The binder covers a patch of strands and loops on a PilZ domain-containing protein from Methylobacteriaceae. Part of this surface is made of small and nonpolar residues, while another stretch, running from a loop into a helix, is rich in arginine. The binder is an antibody Fv with a heavy and a light chain.

Target sequence: MGGGLPPKRRRMPYGMGQVRTGSDECDLTFTVDLIGVRRDATRGLQAGDVLEVDLVAGAGASTAVCRTTDGATVGALAAFRGLVSLLGCLGQGVRFEALIEDVGATRCTVTVTRAEA

Starting design: VH: QVQLQQSGPRLVRPSQTLSLTCAISGDSVSKLYVWWSWIRQSPSRGLEWLGRTLYLGSWFNDYAVSVKSRITVNPDTSRNQFTLQLNSVTPEDTALYYCARDWLSGSSPSGAVTDYWGQGTLVTVSS VL: QSALTQPASVSGSPGQSITISCTGTSSDVDEYSYVNWYQQHPDKAPKVLLYEDSKRASGVSSRFSGSKSGNTASLTISGLQAEDQADYHCSSYDSSGEQVFGGGTKLTVL

Folding the sequences together gives this model.
Amino acid sequence: MGGGLPPKRRRMPYGMGQVRTGSDECDLTFTVDLIGVRRDATRGLQAGDVLEVDLVAGAGASTAVCRTTDGATVGALAAFRGLVSLLGCLGQGVRFEALIEDVGATRCTVTVTRAEA
Amino acid sequence: QVQLQQSGPRLVRPSQTLSLTCAISGDSVSKLYVWWSWIRQSPSRGLEWLGRTLYLGSWFNDYAVSVKSRITVNPDTSRNQFTLQLNSVTPEDTALYYCARDWLSGSSPSGAVTDYWGQGTLVTVSS
Amino acid sequence: QSALTQPASVSGSPGQSITISCTGTSSDVDEYSYVNWYQQHPDKAPKVLLYEDSKRASGVSSRFSGSKSGNTASLTISGLQAEDQADYHCSSYDSSGEQVFGGGTKLTVL
Repeated sequence: MGGGLPPKRRRMPYGMGQVRTGSDECDLTFTVDLIGVRRDATRGLQAGDVLEVDLVAGAGASTAVCRTTDGATVGALAAFRGLVSLLGCLGQGVRFEALIEDVGATRCTVTVTRAEA
Repeated sequence: QVQLQQSGPRLVRPSQTLSLTCAISGDSVSKLYVWWSWIRQSPSRGLEWLGRTLYLGSWFNDYAVSVKSRITVNPDTSRNQFTLQLNSVTPEDTALYYCARDWLSGSSPSGAVTDYWGQGTLVTVSS
Repeated sequence: QSALTQPASVSGSPGQSITISCTGTSSDVDEYSYVNWYQQHPDKAPKVLLYEDSKRASGVSSRFSGSKSGNTASLTISGLQAEDQADYHCSSYDSSGEQVFGGGTKLTVL
């Protein structure tokens, strides 16, 4: 039976995550567009591919970026309601992954969920 | 209160390198969710985007195909500025050069809005 | 050939309304691409008027409005005033992520 979903993917079917740090409150799920999408990085990506989610800091603020397993930056998460919660959890060392729902040369939509250990 | 102040030479000889600087006040060159761009304007081609630099945890550049072989855009975080370097110029590169900030509005991944522009630098390429 | 086509000039009298069109090709700029509009007075840098087809930038008069139908965006200026005399540029991002501009439209207020 080879037609199932990838075993690593977990998705919250309803609602949005909550803002918390360091606990079960990091069981967050969001669907969000990436911005600043890098055409070099989307070449060869398709829906169902999994990206890593990494915390990054800029001047006066932080966000998260999605990277391929070989370290190429695909884009940053667009501002969304759960971003602060996600950043807090990432800062505590909680791992997240981003499942590609849709991707083009300069667009990428992902569902972000806590990665399984 | 974002202001972009341009500087650089206004006359460049053919085959040389055009170099311009854009100093940023009221914002940071490493601000997330923005691009820092160079755009030029000439009577024959109108407004023409040349390239950008952006910060996403590391630095990235995008360049217009028309100039990609000759252009470099560099951020300088210590001076809070970014530069344009255009190599091997010809008289066709004579134009009014602008630096600009593009704000990524976040409602669409496919574009931005150019919400702040420098004052412009008229660069003449002539022998 | 520009990826965005604008009329070279338009004119109107004070108090009238005018519309400036901006038409993209389906291969570079399509009905799903946002269009921004910039106003440029002589010897000045461009200034954003509208973004995302129809949203006004801060401080822009409600006399400026935008719409889009298919691959054609429109800027409408109602109640024309002398200070509206300027060049108007449409802009978008093509499928490669490059910023593209229309050729510009010179508005003359008679």

Residues are numbered sequentially along each chain, not by an antibody scheme. All structures and binding effects here are computed predictions; none is measured in a laboratory. Each variant is made from the parent, the best design so far, and compared with it.

Problem: What does heavy S28P+L32H+P109Q, spanning CDR-H1 and CDR-H3, do?

Solution: Predicted affinity decreases sharply. In the parent, heavy L32 rests against target G58, S62 and T63, heavy P109 meets target D33 and R107, and heavy S28 grazes target A59. The variant cannot be placed reliably, so its contacts are unknown. Disturbed packing is a plausible cause, though no replacement can be singled out.

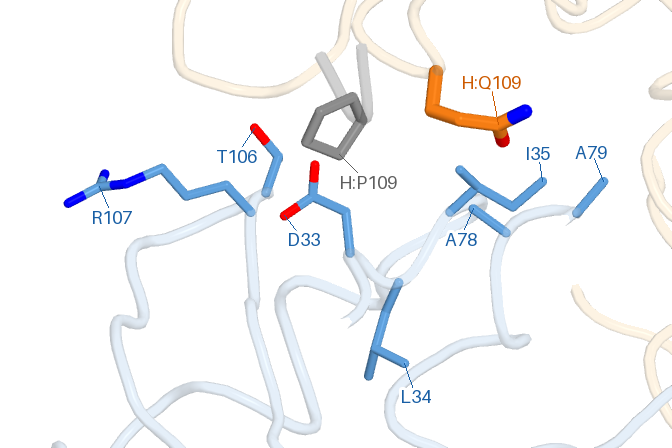
Overlay of heavy P109Q near target D33 and R107, with the old side chain gray, the new one orange and target residues blue. Each close-up shows one of several predicted models, with close polar atoms joined by dashes; the text goes by what most predictions agree on, which may be fewer bonds.

Problem: How does heavy F60H, in CDR-H2, fare?

Solution: It brings a large decrease in predicted affinity. Heavy F60 lies against target R38 and T73, and with histidine no dependable complex emerges. In this parent's setting, the smaller, more polar ring may be a poor substitute for phenylalanine's broad face.

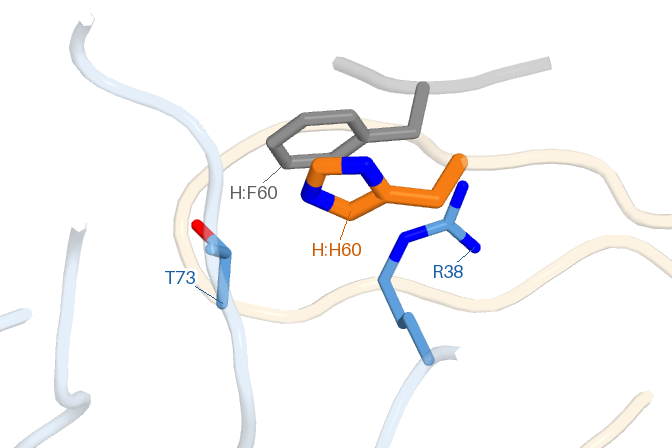
Heavy F60H beside target R38 and T73.

Problem: What follows from heavy Y33E+W35M+L56H, in CDR-H1 and CDR-H2?

Solution: Predicted affinity decreases steeply. Heavy Y33 contacts target I35 and T63, hydrogen bonding to T63 and the backbone of target L77. Heavy L56 touches target T73, and heavy W35 skims target G36. The variant's placement is uncertain, but charged or polar groups may be costly on this largely uncharged surface.

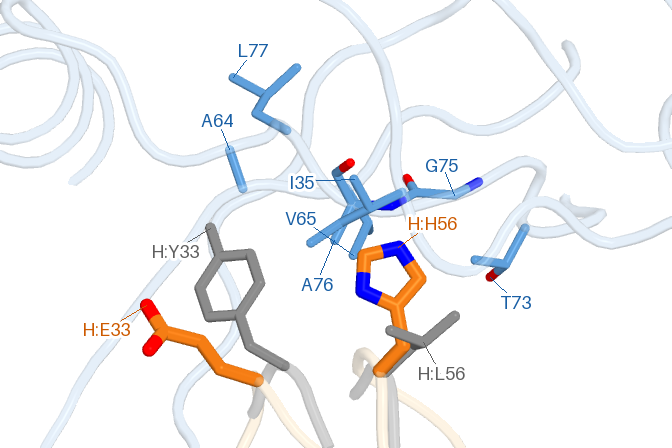
Overlay of heavy Y33E+L56H near target I35, T73 and L77.

Problem: How does heavy Y33F+G106E, in CDR-H1 and CDR-H3, compare?

Solution: Predicted affinity decreases greatly, and no clear binding mode remains. Phenylalanine keeps the ring of heavy Y33 but lacks its hydrogen-bonding hydroxyl. Glutamate adds bulk and charge where heavy G106 just reaches target A78. Either replacement, or both, could be responsible.

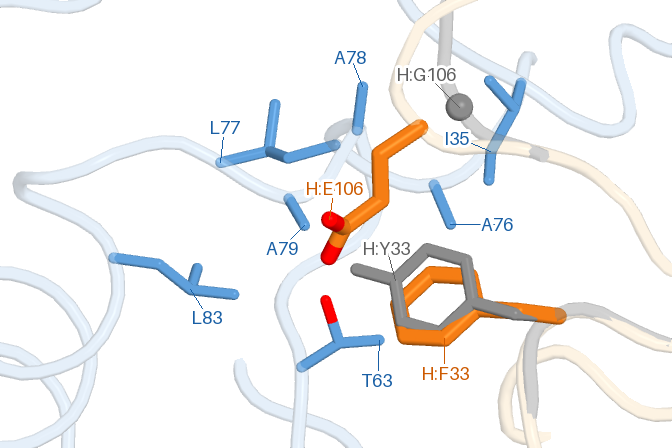
Overlay of heavy Y33F+G106E near target I35, T63, L77 and A78.

Problem: What happens with heavy G57M, in CDR-H2?

Solution: The result is a large decrease in predicted affinity. Heavy G57 makes only glancing contact with target V56, and the variant has no trustworthy placement. Methionine may not fit here, or the loop may need glycine's backbone freedom.

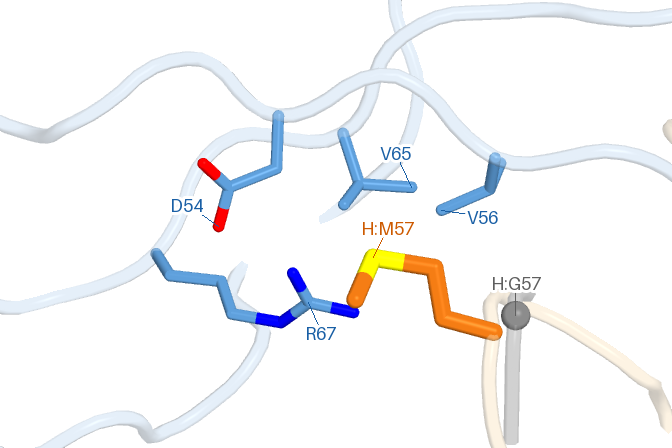
Overlay of heavy G57M near target V56, V65 and R67.

Problem: What is the effect of heavy Y55W, in the same loop?

Solution: Predicted affinity increases, and this variant becomes the parent. Like the tyrosine, heavy W55 hydrogen bonds to the backbone of target A57, although the packing against target G58 is lost. Tryptophan's ring NH can stand in for a hydroxyl as a donor, which may be why it is tolerated, but the contacts do not explain the gain.

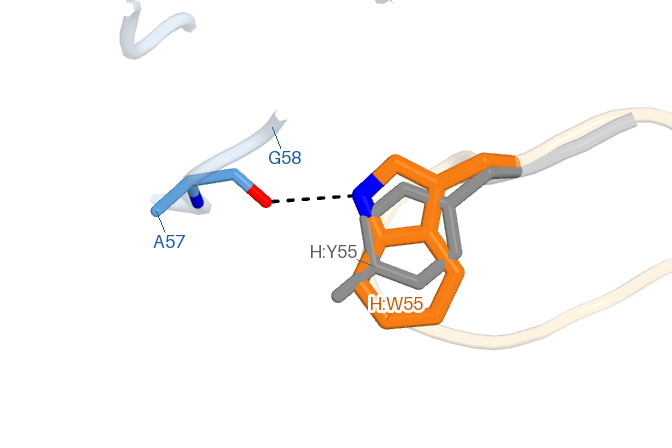
Overlay of heavy Y55W near target A57 and G58.

Problem: How does heavy F60H + light E31Y, in CDR-H2 and CDR-L1, fare?

Solution: Predicted affinity decreases sharply. Heavy H60 stays against target R38 and hydrogen bonds to it, but loses phenylalanine's contact with target T73. The binder shifts, bringing heavy Y33 against target A78 and breaking the hydrogen bond from the heavy N61 backbone to target R38. Light position 31 has no lasting contact before or after. The new interactions apparently fail to repay the losses.

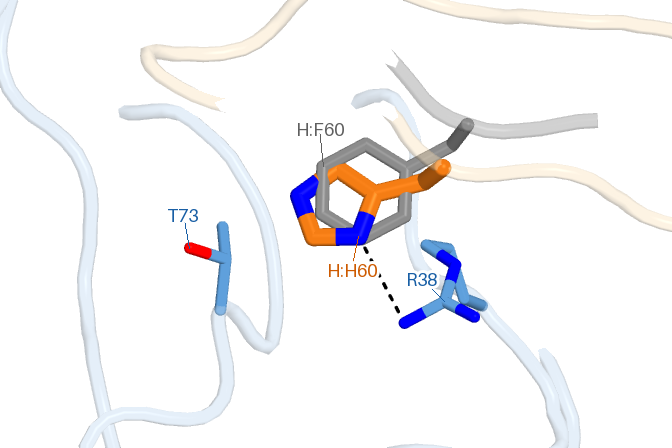
Heavy F60H with target R38 and T73.

Problem: What does heavy L56D+S107G + light Y34K do?

Solution: There is a steep decrease in predicted affinity. In the parent, heavy L56 leans on target T73, heavy S107 hydrogen bonds to target D33, and light Y34 makes no consistent contact. The variant's contacts are unresolved. Putting a charge at a packing site and removing the serine hydroxyl may both contribute.

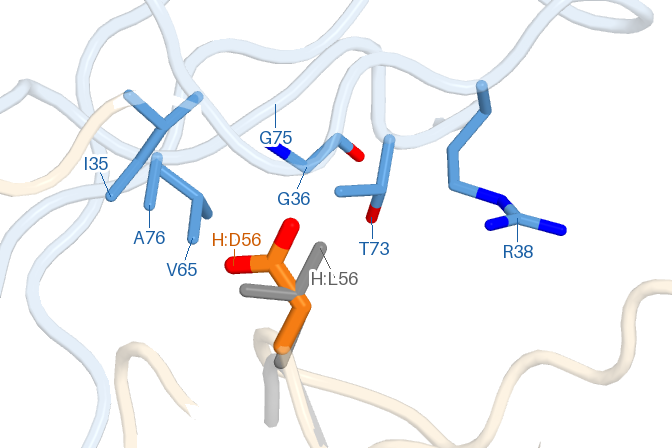
Overlay of heavy L56D near target V65, T73 and A76.

Problem: What comes of heavy L32R + light S95D, in CDR-H1 and CDR-L3?

Solution: Predicted affinity decreases by a wide margin. Heavy L32 nestles among target G58, A61, S62 and T63, while light S95 only brushes target A105 and T106. No reliable complex is found for the variant. The small residues around the leucine offer arginine no counter-charge, a possible cause that this pair cannot isolate.

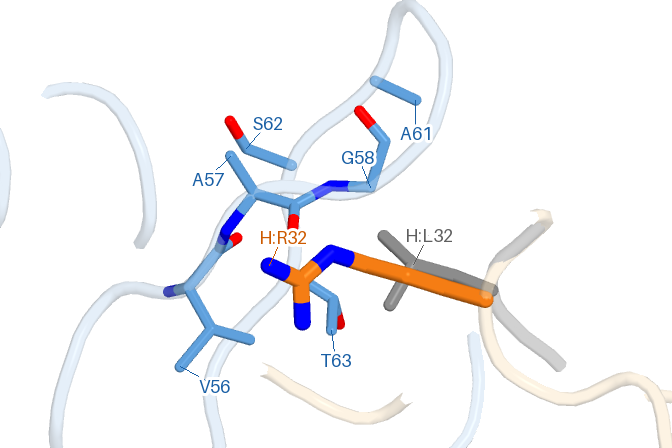
Overlay of heavy L32R near target G58, A61, S62 and T63.

Problem: How does heavy G106V+P109D + light S96I, in the CDR3 loops, compare?

Solution: Predicted affinity decreases greatly, leaving the binding mode undefined. In this parent, heavy G106 and P109 lightly touch target I35 and T106, respectively, and light S96 hydrogen bonds to target R39. Isoleucine's side chain cannot make that bond, and replacing a glycine and a proline may also reshape CDR-H3.

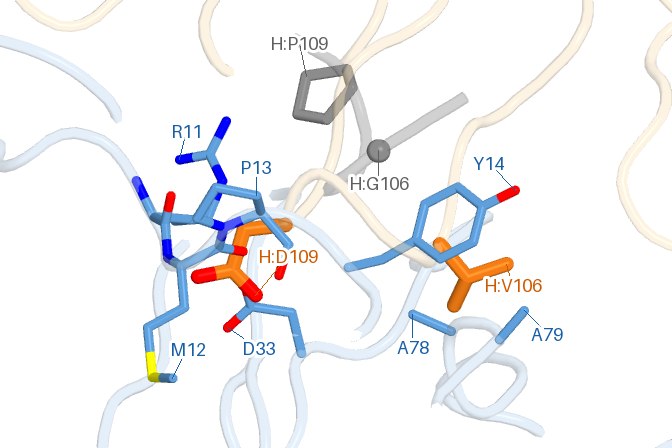
Overlay of heavy G106V+P109D near target D33, A78 and A79.

Problem: What happens with heavy S108D+P109T + light S27Q, in CDR-H3 and CDR-L1?

Solution: A large decrease in predicted affinity follows. Heavy S108 grazes target T106 and R107, heavy P109 skims target T106, and light S27 has no stable contact. The variant cannot be positioned with confidence, and such faint contacts do not explain so large a loss.

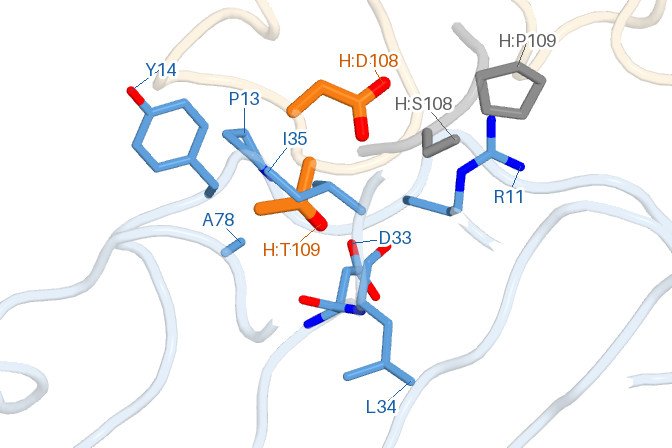
Overlay of heavy S108D+P109T near target D33, L34 and I35.

Problem: What is the effect of heavy Y33L+L54D + light E31Y, in CDR-H1, CDR-H2 and CDR-L1?

Solution: Predicted affinity increases, and all three replacements carry forward. Heavy L33 keeps the contact with target I35 but gives up tyrosine's hydrogen bonds. Heavy D54, like the leucine before it, only just reaches target R38, and light Y31 finds no steady partner.

As the binder shifts, heavy L32 gains target A57, heavy L56 trades target T73 for V65 and A76, and heavy N61 loses its backbone bond to target R38. Better nonpolar packing may outweigh the lost bonds, though the credit belongs to the combination.

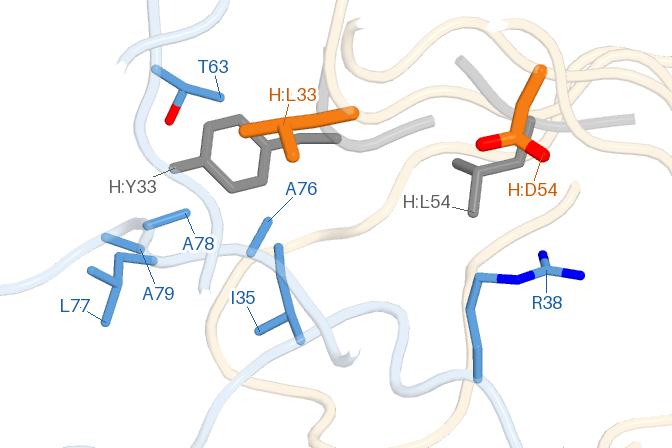
Heavy Y33L+L54D with target I35, R38, T63 and A78.

Problem: What does heavy F60H+P109S, in CDR-H2 and CDR-H3, do?

Solution: The pair increases predicted affinity and becomes part of the parent. Heavy H60 keeps phenylalanine's contact with target R38 and exchanges target T73 for D40, to which it hydrogen bonds. Heavy S109 settles against target R107, where proline only brushed target L34 through V37 and T106.

The binder moves again: heavy D54 takes over the salt bridge to target R38 from heavy D62, heavy L32 gains target A61, heavy L33 gains target A78, and heavy S110 leaves target T106. Since both earlier variants with heavy F60H fare badly, histidine probably depends on its context, perhaps heavy D54 or S109.

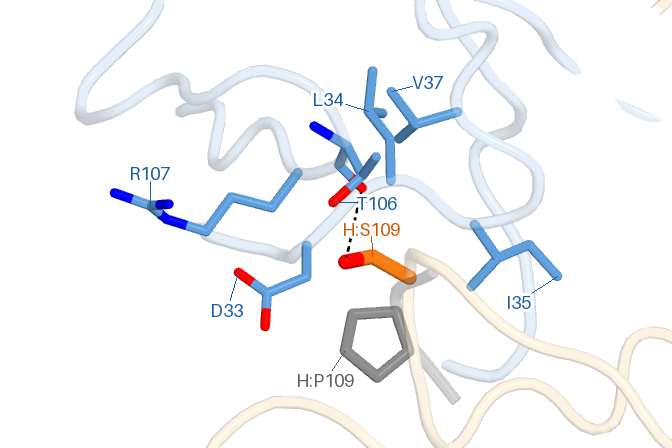
Heavy P109S with target L34, I35, V37, T106 and R107.

Problem: How does heavy H60Y+S109N, at the same positions, fare?

Solution: Predicted affinity decreases, so the parent stays. Heavy Y60 remains against target R38 but hydrogen bonds to target T73 instead of D40. Heavy N109 swaps the contact with target R107 for backbone-to-backbone bonds with target G36 and V37. In the shifted complex, target R38 pairs with heavy D62 again, losing heavy D54 and the backbone bond from heavy S58, and heavy L33 leaves target A78. The dismantled network seems worth more than the new bonds.

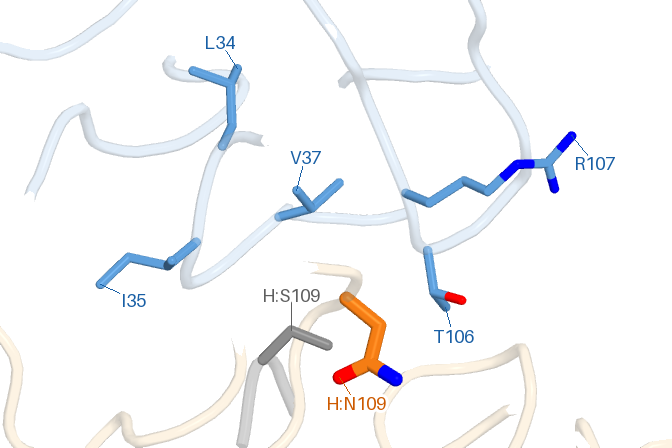
Heavy S109N with target V37, T106 and R107.

The best design overall carries heavy Y33L+L54D+Y55W+F60H+P109S + light E31Y. Its predicted affinity is far higher than the starting design's, and its interface is modelled with confidence.

Final design: VH: QVQLQQSGPRLVRPSQTLSLTCAISGDSVSKLLVWWSWIRQSPSRGLEWLGRTDWLGSWHNDYAVSVKSRITVNPDTSRNQFTLQLNSVTPEDTALYYCARDWLSGSSSSGAVTDYWGQGTLVTVSS VL: QSALTQPASVSGSPGQSITISCTGTSSDVDYYSYVNWYQQHPDKAPKVLLYEDSKRASGVSSRFSGSKSGNTASLTISGLQAEDQADYHCSSYDSSGEQVFGGGTKLTVL

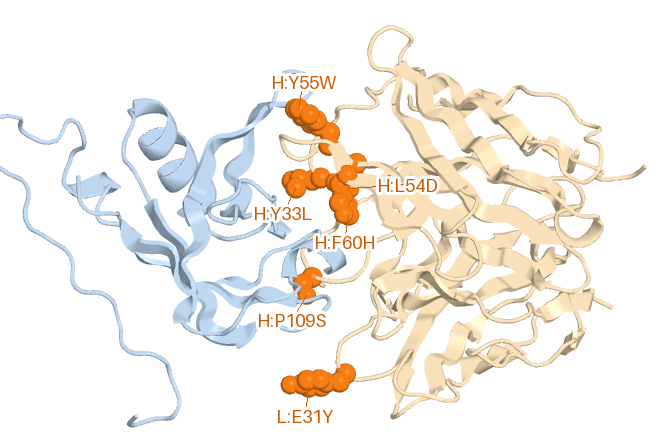
The whole final complex, with the target pale blue, the binder pale orange and side chains that differ from the start as orange spheres.

On the target's uncharged surface, the predictions favor nonpolar side chains: heavy L32 against target A57, G58 and A61 through T63, heavy L33 against target I35 and A78, and heavy L56 against target T73 and A76. At heavy 55 they favor tryptophan bonded to the backbone of target A57, the only gain traced to a single replacement.

On the charged stretch, they favor a network of acidic and polar partners. Heavy D54 and S58 hold target R38, heavy H60 spans target R38 and D40, and heavy D62 and light E98 form salt bridges with target R39. A small serine at heavy 109 meets target R107. Histidine at heavy 60 is favored only alongside the other retained replacements.

The predictions argue against methionine in place of heavy G57 and, less directly because the replacements come in groups, against charge at heavy 32, 33 or 56 and bulk at heavy 106. They also suggest avoiding new hydrogen bonds that come at the expense of the network around target R38.